The target was a DUF4123 domain-containing protein from Pseudomonas, possibly a single domain of it, and the binder was an 88-residue minibinder.

Target sequence: MEDTGVPAYYWALLIDGSDRDSFQALIESSFILTHERSFNELPVSQYENAQNNQHLICLISTREFNAVTVRLVTNSTDFLEAIQRQRFAVPPPWIAFEGYNPAWWGTQLQGAQGYYNDQYFLPFFTGLSEAEKRAYYARYTVTQEWAASLALIGDE

Starting binder: MKIKRIIDFFKDFDEDDAEFFVLGLIIIHPDDPNIPAGNPEPINPEYVLEQINELIKELEKYPDNKDAQKALKILKKIKKKIEKYLKQ

Backbone model:
Amino acid sequence: MEDTGVPAYYWALLIDGSDRDSFQALIESSFILTHERSFNELPVSQYENAQNNQHLICLISTREFNAVTVRLVTNSTDFLEAIQRQRFAVPPPWIAFEGYNPAWWGTQLQGAQGYYNDQYFLPFFTGLSEAEKRAYYARYTVTQEWAASLALIGDE
Amino acid sequence: MKIKRIIDFFKDFDEDDAEFFVLGLIIIHPDDPNIPAGNPEPINPEYVLEQINELIKELEKYPDNKDAQKALKILKKIKKKIEKYLKQ
Repeated sequence: MEDTGVPAYYWALLIDGSDRDSFQALIESSFILTHERSFNELPVSQYENAQNNQHLICLISTREFNAVTVRLVTNSTDFLEAIQRQRFAVPPPWIAFEGYNPAWWGTQLQGAQGYYNDQYFLPFFTGLSEAEKRAYYARYTVTQEWAASLALIGDE
Repeated sequence: MKIKRIIDFFKDFDEDDAEFFVLGLIIIHPDDPNIPAGNPEPINPEYVLEQINELIKELEKYPDNKDAQKALKILKKIKKKIEKYLKQ
């Protein structure tokens, strides 16, 4: 049997800083840290599960969106599914872009706001039920103005 | 990508980790806007092979640099594994 050609996946996630320990625990439930390396002055952590020949390369950054960006490469579909089941909340626009006017939040977002909205926030938020949206709003202390702005996304 | 960053990445790299060096290039290539975020995406082996070939070309310009030669050896190994995978 060939021991090469196992598919691998890239994933960039944006999670709340308060969820970092839960994410780390999820890594450690599946993998053991084997190396810490530096690339482009950023730490890159390498993890393995030798029992099933699974690998994880992970970089964590706190430099963007007032949140934790996780960039990972893994051949473990079980780990990817475990992350998906956790449904880590994406921090909302009023956390990611403190002071941004909610009246301007819309479909013509550019630059960092557009990237955040298209790649992180909308995929997460549009998958929430109404009850889940209410819990999300309570967790992050939504204002009436932000709630009104985000309601337009769900009423398309 | 600057050659110094490539050499620094490989300095302590174990050849037994070579498979995941290729996969990590996409994570640590901060200037590639084509890598999707938000959802897991399969790595495109043809794109990775293109990146490896460019790195090999740059590293071959430094035949007397021992760290560059280490990187070159590892990249050529990974290149062969990816080429084998693509022929399946």

The site spanned the target's N-terminal loop, strand residues including Y9–W11, R37, F39, I57 and V73, and helical residues near L80 and Q119. All structures and binding effects described here were predicted by computation, and none was measured. Each mutant carried changes to the binder and was compared with the reference, the best design up to that point.

## Mutant 1

E19S+H29L+I35F was predicted to be advantageous. Loop residue 29, which had no stable contact as histidine, rested against target F39 as leucine. S19, in helix 2, hydrogen-bonded to the backbone of target D3, whereas loop residue F35 met target Y10 more loosely than isoleucine had. New nonpolar contact and removal of an acid near D3 may both have helped. This mutant became the reference.

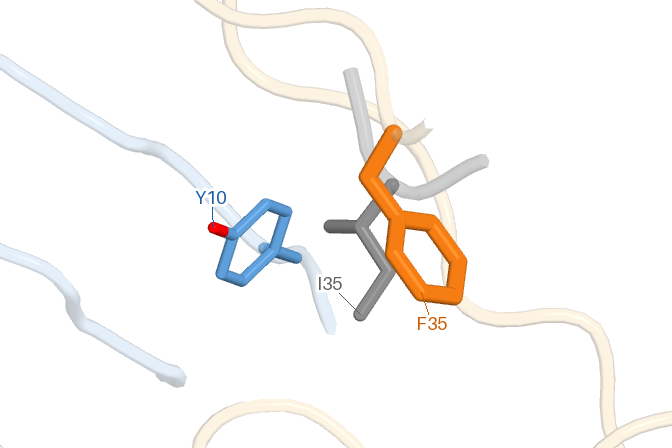
I35F beside target Y10, with the old side chain gray, the new one orange and target residues blue. Each close-up shows one of several predicted models, with close polar atoms joined by dashes; the description keeps to bonds found in a majority of the models.

## Mutant 2

S19R+A37L+Y85A was predicted to be damaging and was dropped. R19 lay against target D3 and T4 without serine's hydrogen bond. Loop residue L37 lost alanine's contacts with target Q119 and Y120, including a backbone hydrogen bond, and only grazed P123. In helix 4, A85 gave up tyrosine's contact with target V6. Any of these losses could have contributed.

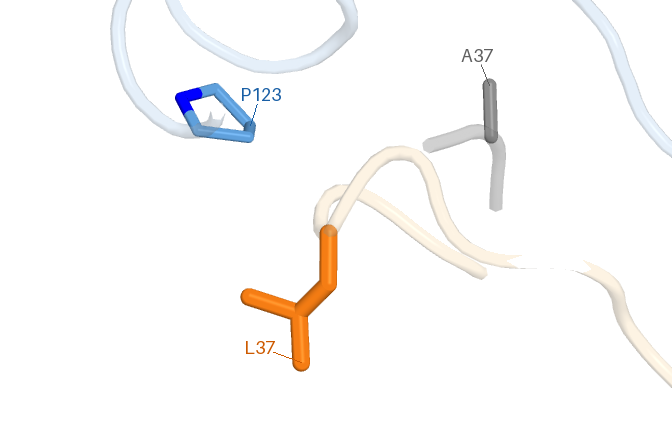
A37L near target P123, with the old binder overlaid on the new pose.

## Mutant 3

D14E+G24W+L86I was predicted to be tolerated, leaving the reference in place. Tryptophan at position 24 in helix 2 settled against target V44 and I57, where glycine had offered little contact. Neither E14 nor I86 engaged the target. There was evidently room for the large ring, but the added contact brought no net benefit.

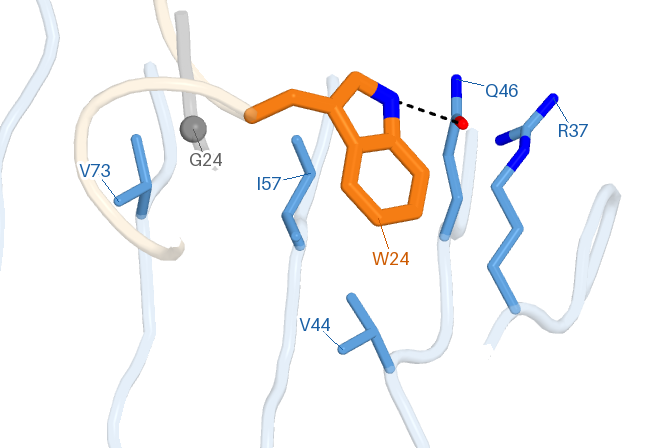
G24W with target R37, V44, Q46, I57 and V73.

## Mutant 4

The loop changes P33H+E41D+I43F were predicted to be strongly damaging and were rejected. Positions 41 and 43 kept their backbone hydrogen bonds to target Y10 and A8. However, F43 lay against target V6 and A8, abandoning isoleucine's contacts with Y9, Y10 and V73, which suggested that the ring fitted this spot poorly. H33 merely brushed target Y115, and binder A37 lost its bond to target Q119.

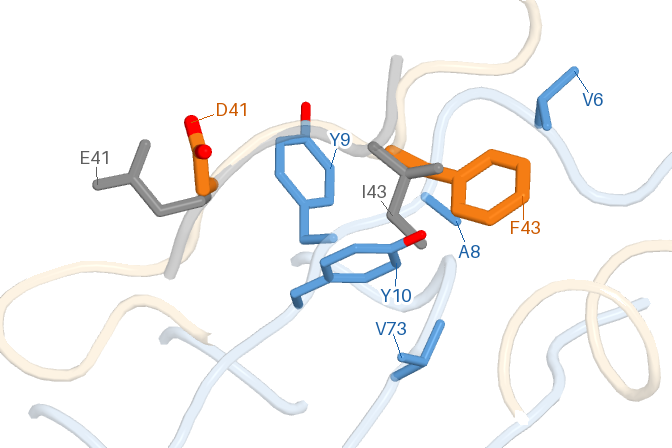
I43F and E41D with target V6, A8, Y9, Y10 and V73.

## Mutant 5

F9Y+L23A+L29A was predicted to be tolerated, so the reference stood. In helix 1, tyrosine preserved phenylalanine's contacts with target R37 and F39. Alanine at position 29 still reached target F39, and shortening position 23 removed only marginal contacts with the target's N-terminal loop. Neither leucine appeared essential.

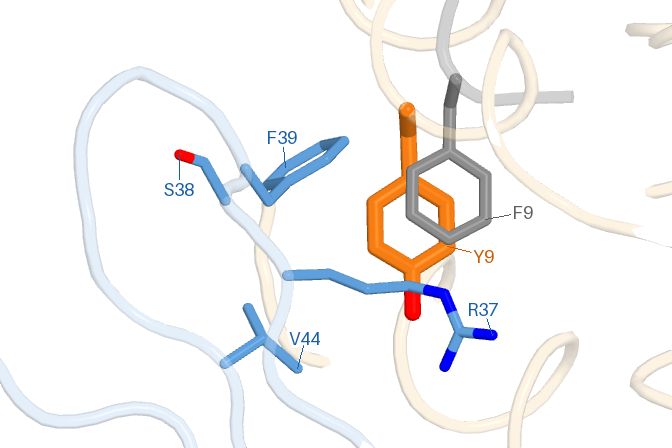
F9Y with target R37, S38, F39 and V44.

## Mutant 6

F13L+L29F+P40I was predicted to be advantageous and became the reference. F29 extended its position's reach from target F39 to V44 and L59. Loop residue I40 retained proline's contacts with target W11 and L80 and added Y9 and Q84, while L13 stayed against target R37. Fuller coverage of two largely nonpolar patches was a plausible cause, although no change was tested alone.

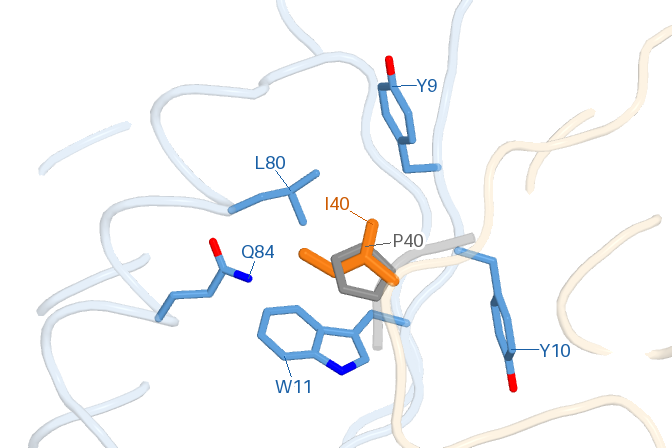
P40I with target Y9, Y10, W11, L80 and Q84.

## Mutant 7

For M1E+F9Y+A37R, the predicted effect was damaging, and the reference was retained. Glutamate at the binder's N-terminus lost methionine's contact with target F39. The new arginine hydrogen-bonded to target Y10 but came close to target R71, another positive charge. Since F9Y kept its F39 contact and had been tolerated in mutant 5, the lost nonpolar contact and charge repulsion were likelier causes.

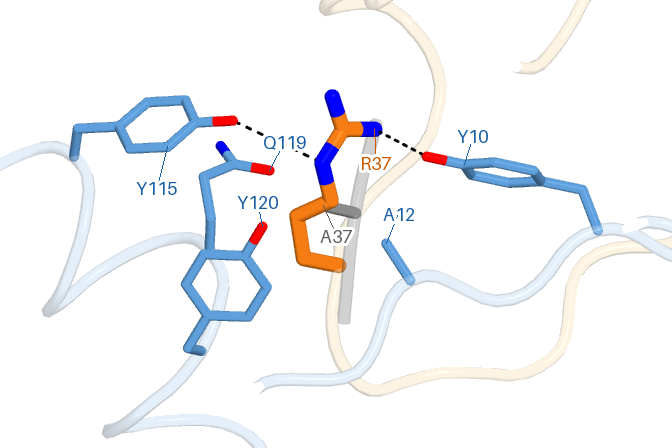
A37R with target Y10, A12, Y115, Q119 and Y120.

## Mutant 8

F29L+A37P+N39K was predicted to be tolerated but was not adopted. L29 held target F39 and V44 while releasing L59. Proline, which has no backbone NH, replaced alanine's bond to target Q119 with a glancing contact, and binder G38 lost its bond to target W11. K39 remained peripheral, like the asparagine before it. These particular contacts seemed dispensable.

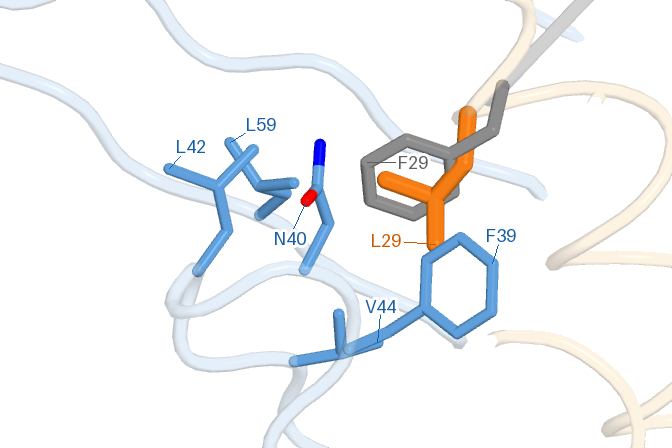
F29L with target F39, N40, L42, V44 and L59.

## Mutant 9

I28F+P36H+I43L was predicted to be damaging and was discarded. In helix 2, I28 had contacted target I57, R71 and V73, with a backbone hydrogen bond to R71; phenylalanine lay only against R71 and L72. L43 exchanged target V73 for Y10, and binder F29 lost target V44 and L59. Poorer nonpolar fit apparently outweighed a new backbone bond from H36 to target Y115.

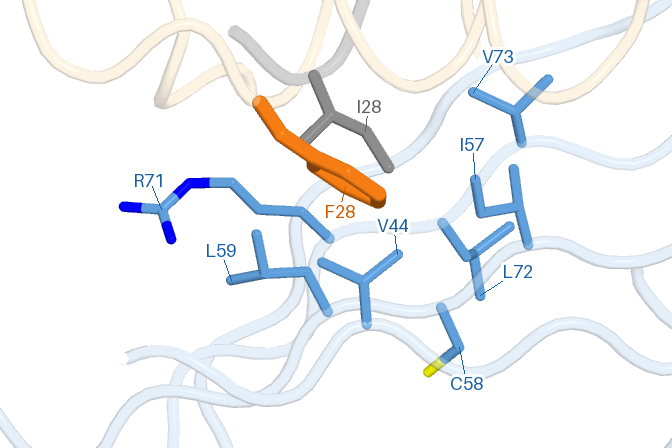
I28F with target V44, I57, C58, L59, R71, L72 and V73.

## Mutant 10

E41D+P42R+Q88N was predicted to be damaging and was not kept. D41 maintained the backbone bond to target Y10, R42 lay against target Y9 as proline had, and the terminal residue 88 stayed off the interface. The contacts did not explain the result, although removing proline may have loosened the loop.

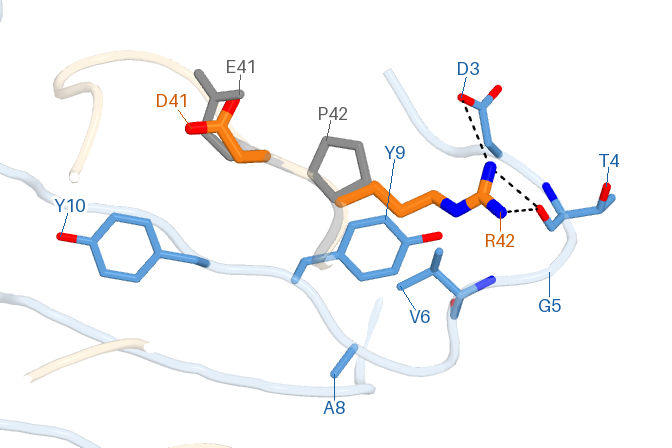
P42R and E41D with target D3, T4, G5, V6, A8, Y9 and Y10.

## Mutant 11

The prediction for F29Y+G38L+E41H was strongly damaging, and the reference remained. Y29 left the patch formed by target F39, V44 and L59 and only skimmed R71, perhaps because its hydroxyl suited that surface poorly. Loop residue L38 met target Q119 and P123 but lost glycine's backbone bonds to W11 and A12, suggesting a displaced loop. H41 preserved the bond to target Y10.

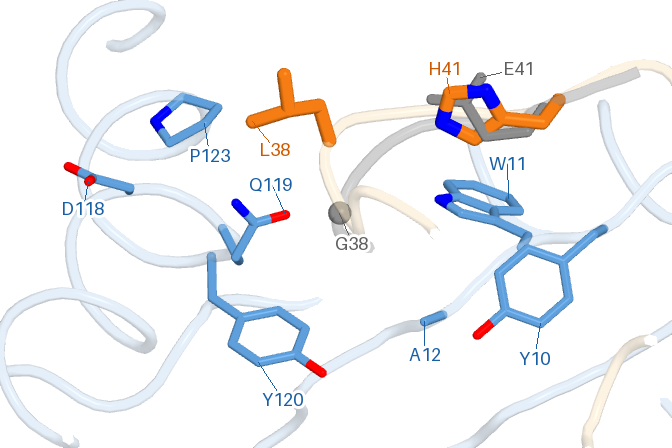
G38L and E41H with target Y10, W11, A12, D118, Q119, Y120 and P123.

## Mutant 12

F21Y+L23V+I27V, all in helix 2, was predicted to be tolerated and did not replace the reference. Y21 reproduced phenylalanine's contacts with target R37, V44, Q46 and I57, and V27 reproduced isoleucine's with target Y10 and V73. Position 23 stayed marginal. The neutral result was consistent with these conservative substitutions.

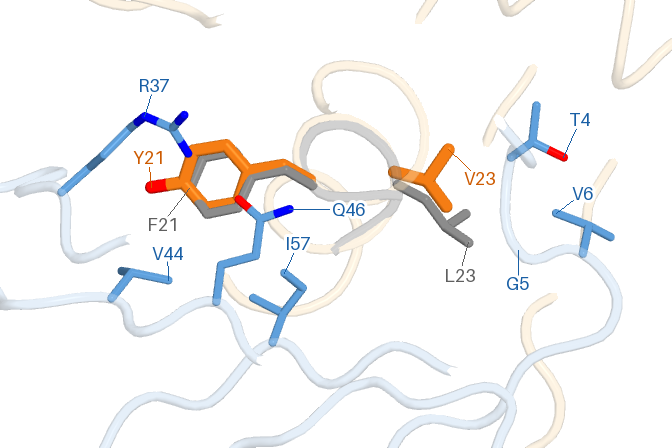
F21Y and L23V with target T4, G5, V6, R37, V44, Q46 and I57.

## Mutant 13

F20Q+K84M+Y85H was predicted to be damaging and was set aside. F20, in helix 2, had nestled among target G5, A8, H55, I57, V73, T74 and N75, but the smaller, polar glutamine retained only H55. This was the most conspicuous loss and a likely cause. In helix 4, H85 also kept target V6 while losing P7, and M84 made no lasting contact.

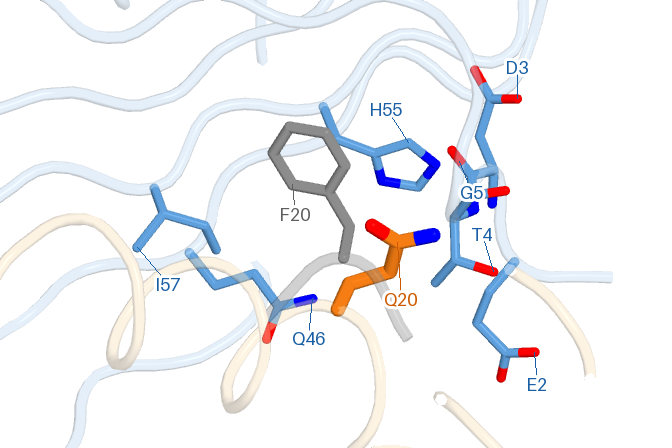
F20Q with target E2, D3, T4, G5, Q46, H55 and I57.

## Mutant 14

I27M+I28E+E41Q was predicted to be damaging and was not carried forward. M27 left target Y10 and V73 for R71. E28 lost isoleucine's contacts with target I57, R71 and V73 and lay against F39, a poor partner for a carboxylate. Q41 kept the backbone bond to target Y10, so the disruption along helix 2 seemed the likelier explanation.

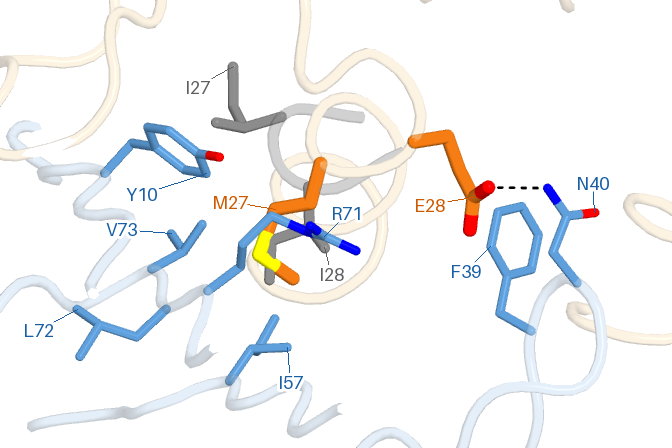
I28E and I27M with target Y10, F39, N40, I57, R71, L72 and V73, with the old binder overlaid on the new pose.

## Mutant 15

L13E+F29M+I43P was predicted to be severely damaging and was rejected. The mutant could not be placed reliably on the target, so its contacts were unknown. The replaced residues had engaged target R37, the patch around F39 and the region around A8, respectively. Proline cannot donate a backbone hydrogen bond and may have disrupted the pairing with A8, but this remained conjecture.

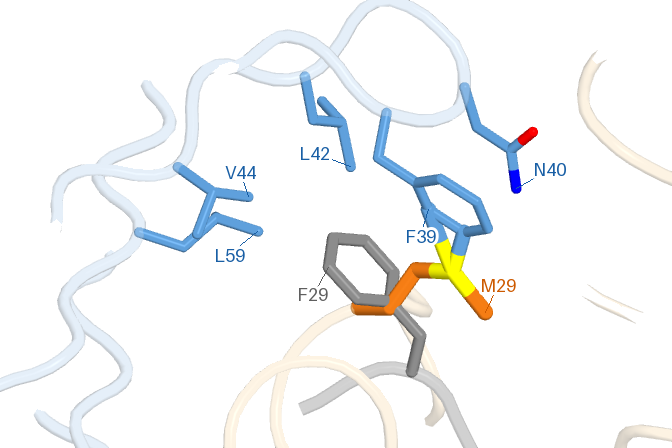
F29M with target F39, N40, L42, V44 and L59.

## Mutant 16

L13E+L25V+I43M was predicted to be damaging, and the reference was unchanged. E13 formed a salt bridge with target R37, and M43 kept isoleucine's contacts while adding target Y10. However, the shorter V25 in helix 2 no longer reached target F39, and binder F20 and I27 lost target N75 and V73, respectively. These losses may have outweighed the new charge pair.

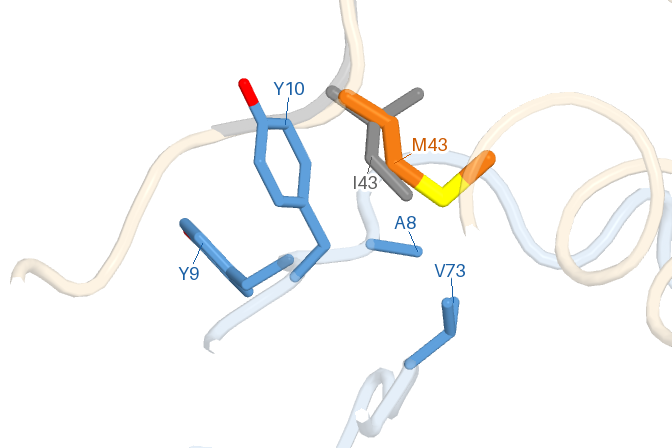
I43M with target A8, Y9, Y10 and V73.

## Mutant 17

F21D+E41H+L72I was predicted to be advantageous and became the reference. Phenylalanine at position 21 had lain against target R37, V44, Q46 and I57; aspartate instead formed a salt bridge with R37 and a hydrogen bond with Q46. H41 kept the backbone bond to target Y10, and I72, in helix 4, was off the interface. Matching the polar residues around position 21 was a plausible, though not isolated, source of the gain.

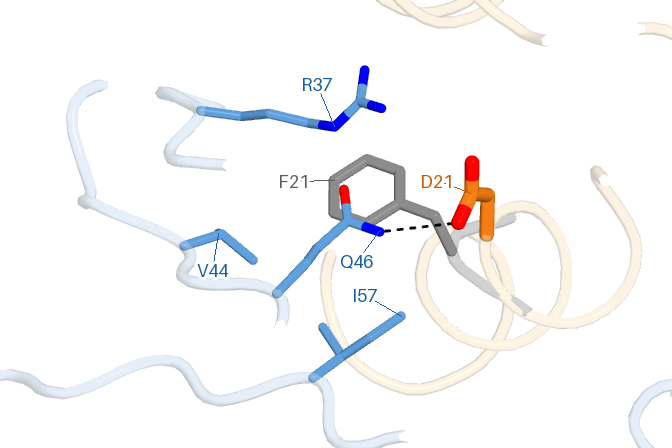
F21D with target R37, V44, Q46 and I57.

## Mutant 18

R5A+I6W+A37P was predicted to be advantageous and was adopted. In helix 1, A5 traded arginine's hydrogen bond to target N40 for close contact with F39 and N40, while W6 reached F39, which I6 had not in the reference. P37 lost alanine's contacts with target Q119 and Y120, only brushing D118 and Q119. Because A37P had also appeared in the neutral mutant 8, better enclosure of F39 seemed the likelier benefit.

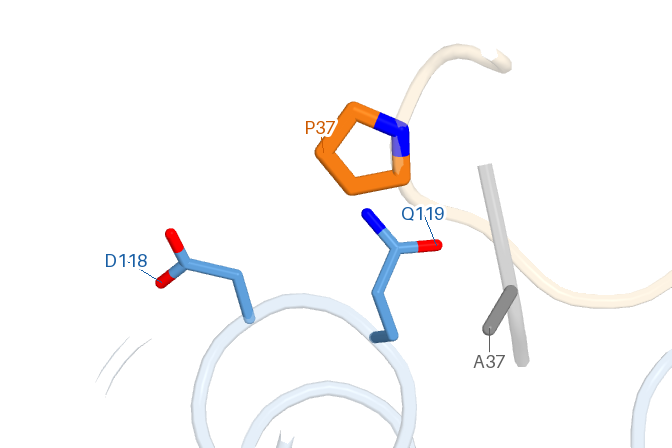
A37P with target D118 and Q119, with the old binder overlaid on the new pose.

## What the predictions favored

Mutant 18 was the best design overall, combining the changes retained from mutants 1, 6, 17 and 18. It was predicted to be far better than the starting binder, and its interface was modelled with confidence.

Final binder: MKIKAWIDFFKDLDEDDASFDVLGLIIIFPDDPNFPPGNIHPINPEYVLEQINELIKELEKYPDNKDAQKAIKILKKIKKKIEKYLKQ

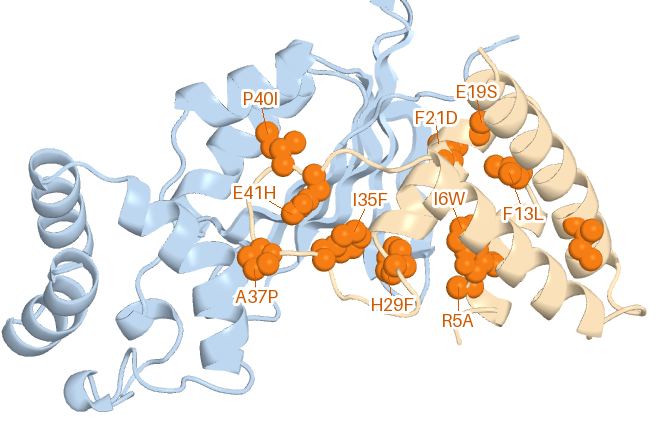
The final complex, with the target pale blue, the binder pale orange and side chains that differ from the start as orange spheres.

The predictions favored nonpolar side chains around target F39, supplied by binder A5, W6, F9, L25 and F29. Position 29 accepted leucine or alanine in neutral mutants. On the target surface around I57 and V73, they favored an aromatic ring at binder position 20 and branched aliphatic residues at 27 and 28. Aspartate suited position 21, where the final model kept the hydrogen bond to target Q46, though not the R37 salt bridge.

In the binder's loop, the favored arrangement placed I40 against target W11 and L80, P42 against target Y9, and the backbones of residues 41 and 43 against those of target Y10 and A8. The backbone bond at 41 survived several different side chains, whereas every mutant that replaced I43 fared worse.

Because changes were made in groups, the warnings were provisional. The predictions argued against a polar residue at binder position 20, an acid or aromatic ring at 28, tyrosine or methionine at 29, bulky residues at 37 and 38, and replacement of P42 or I43.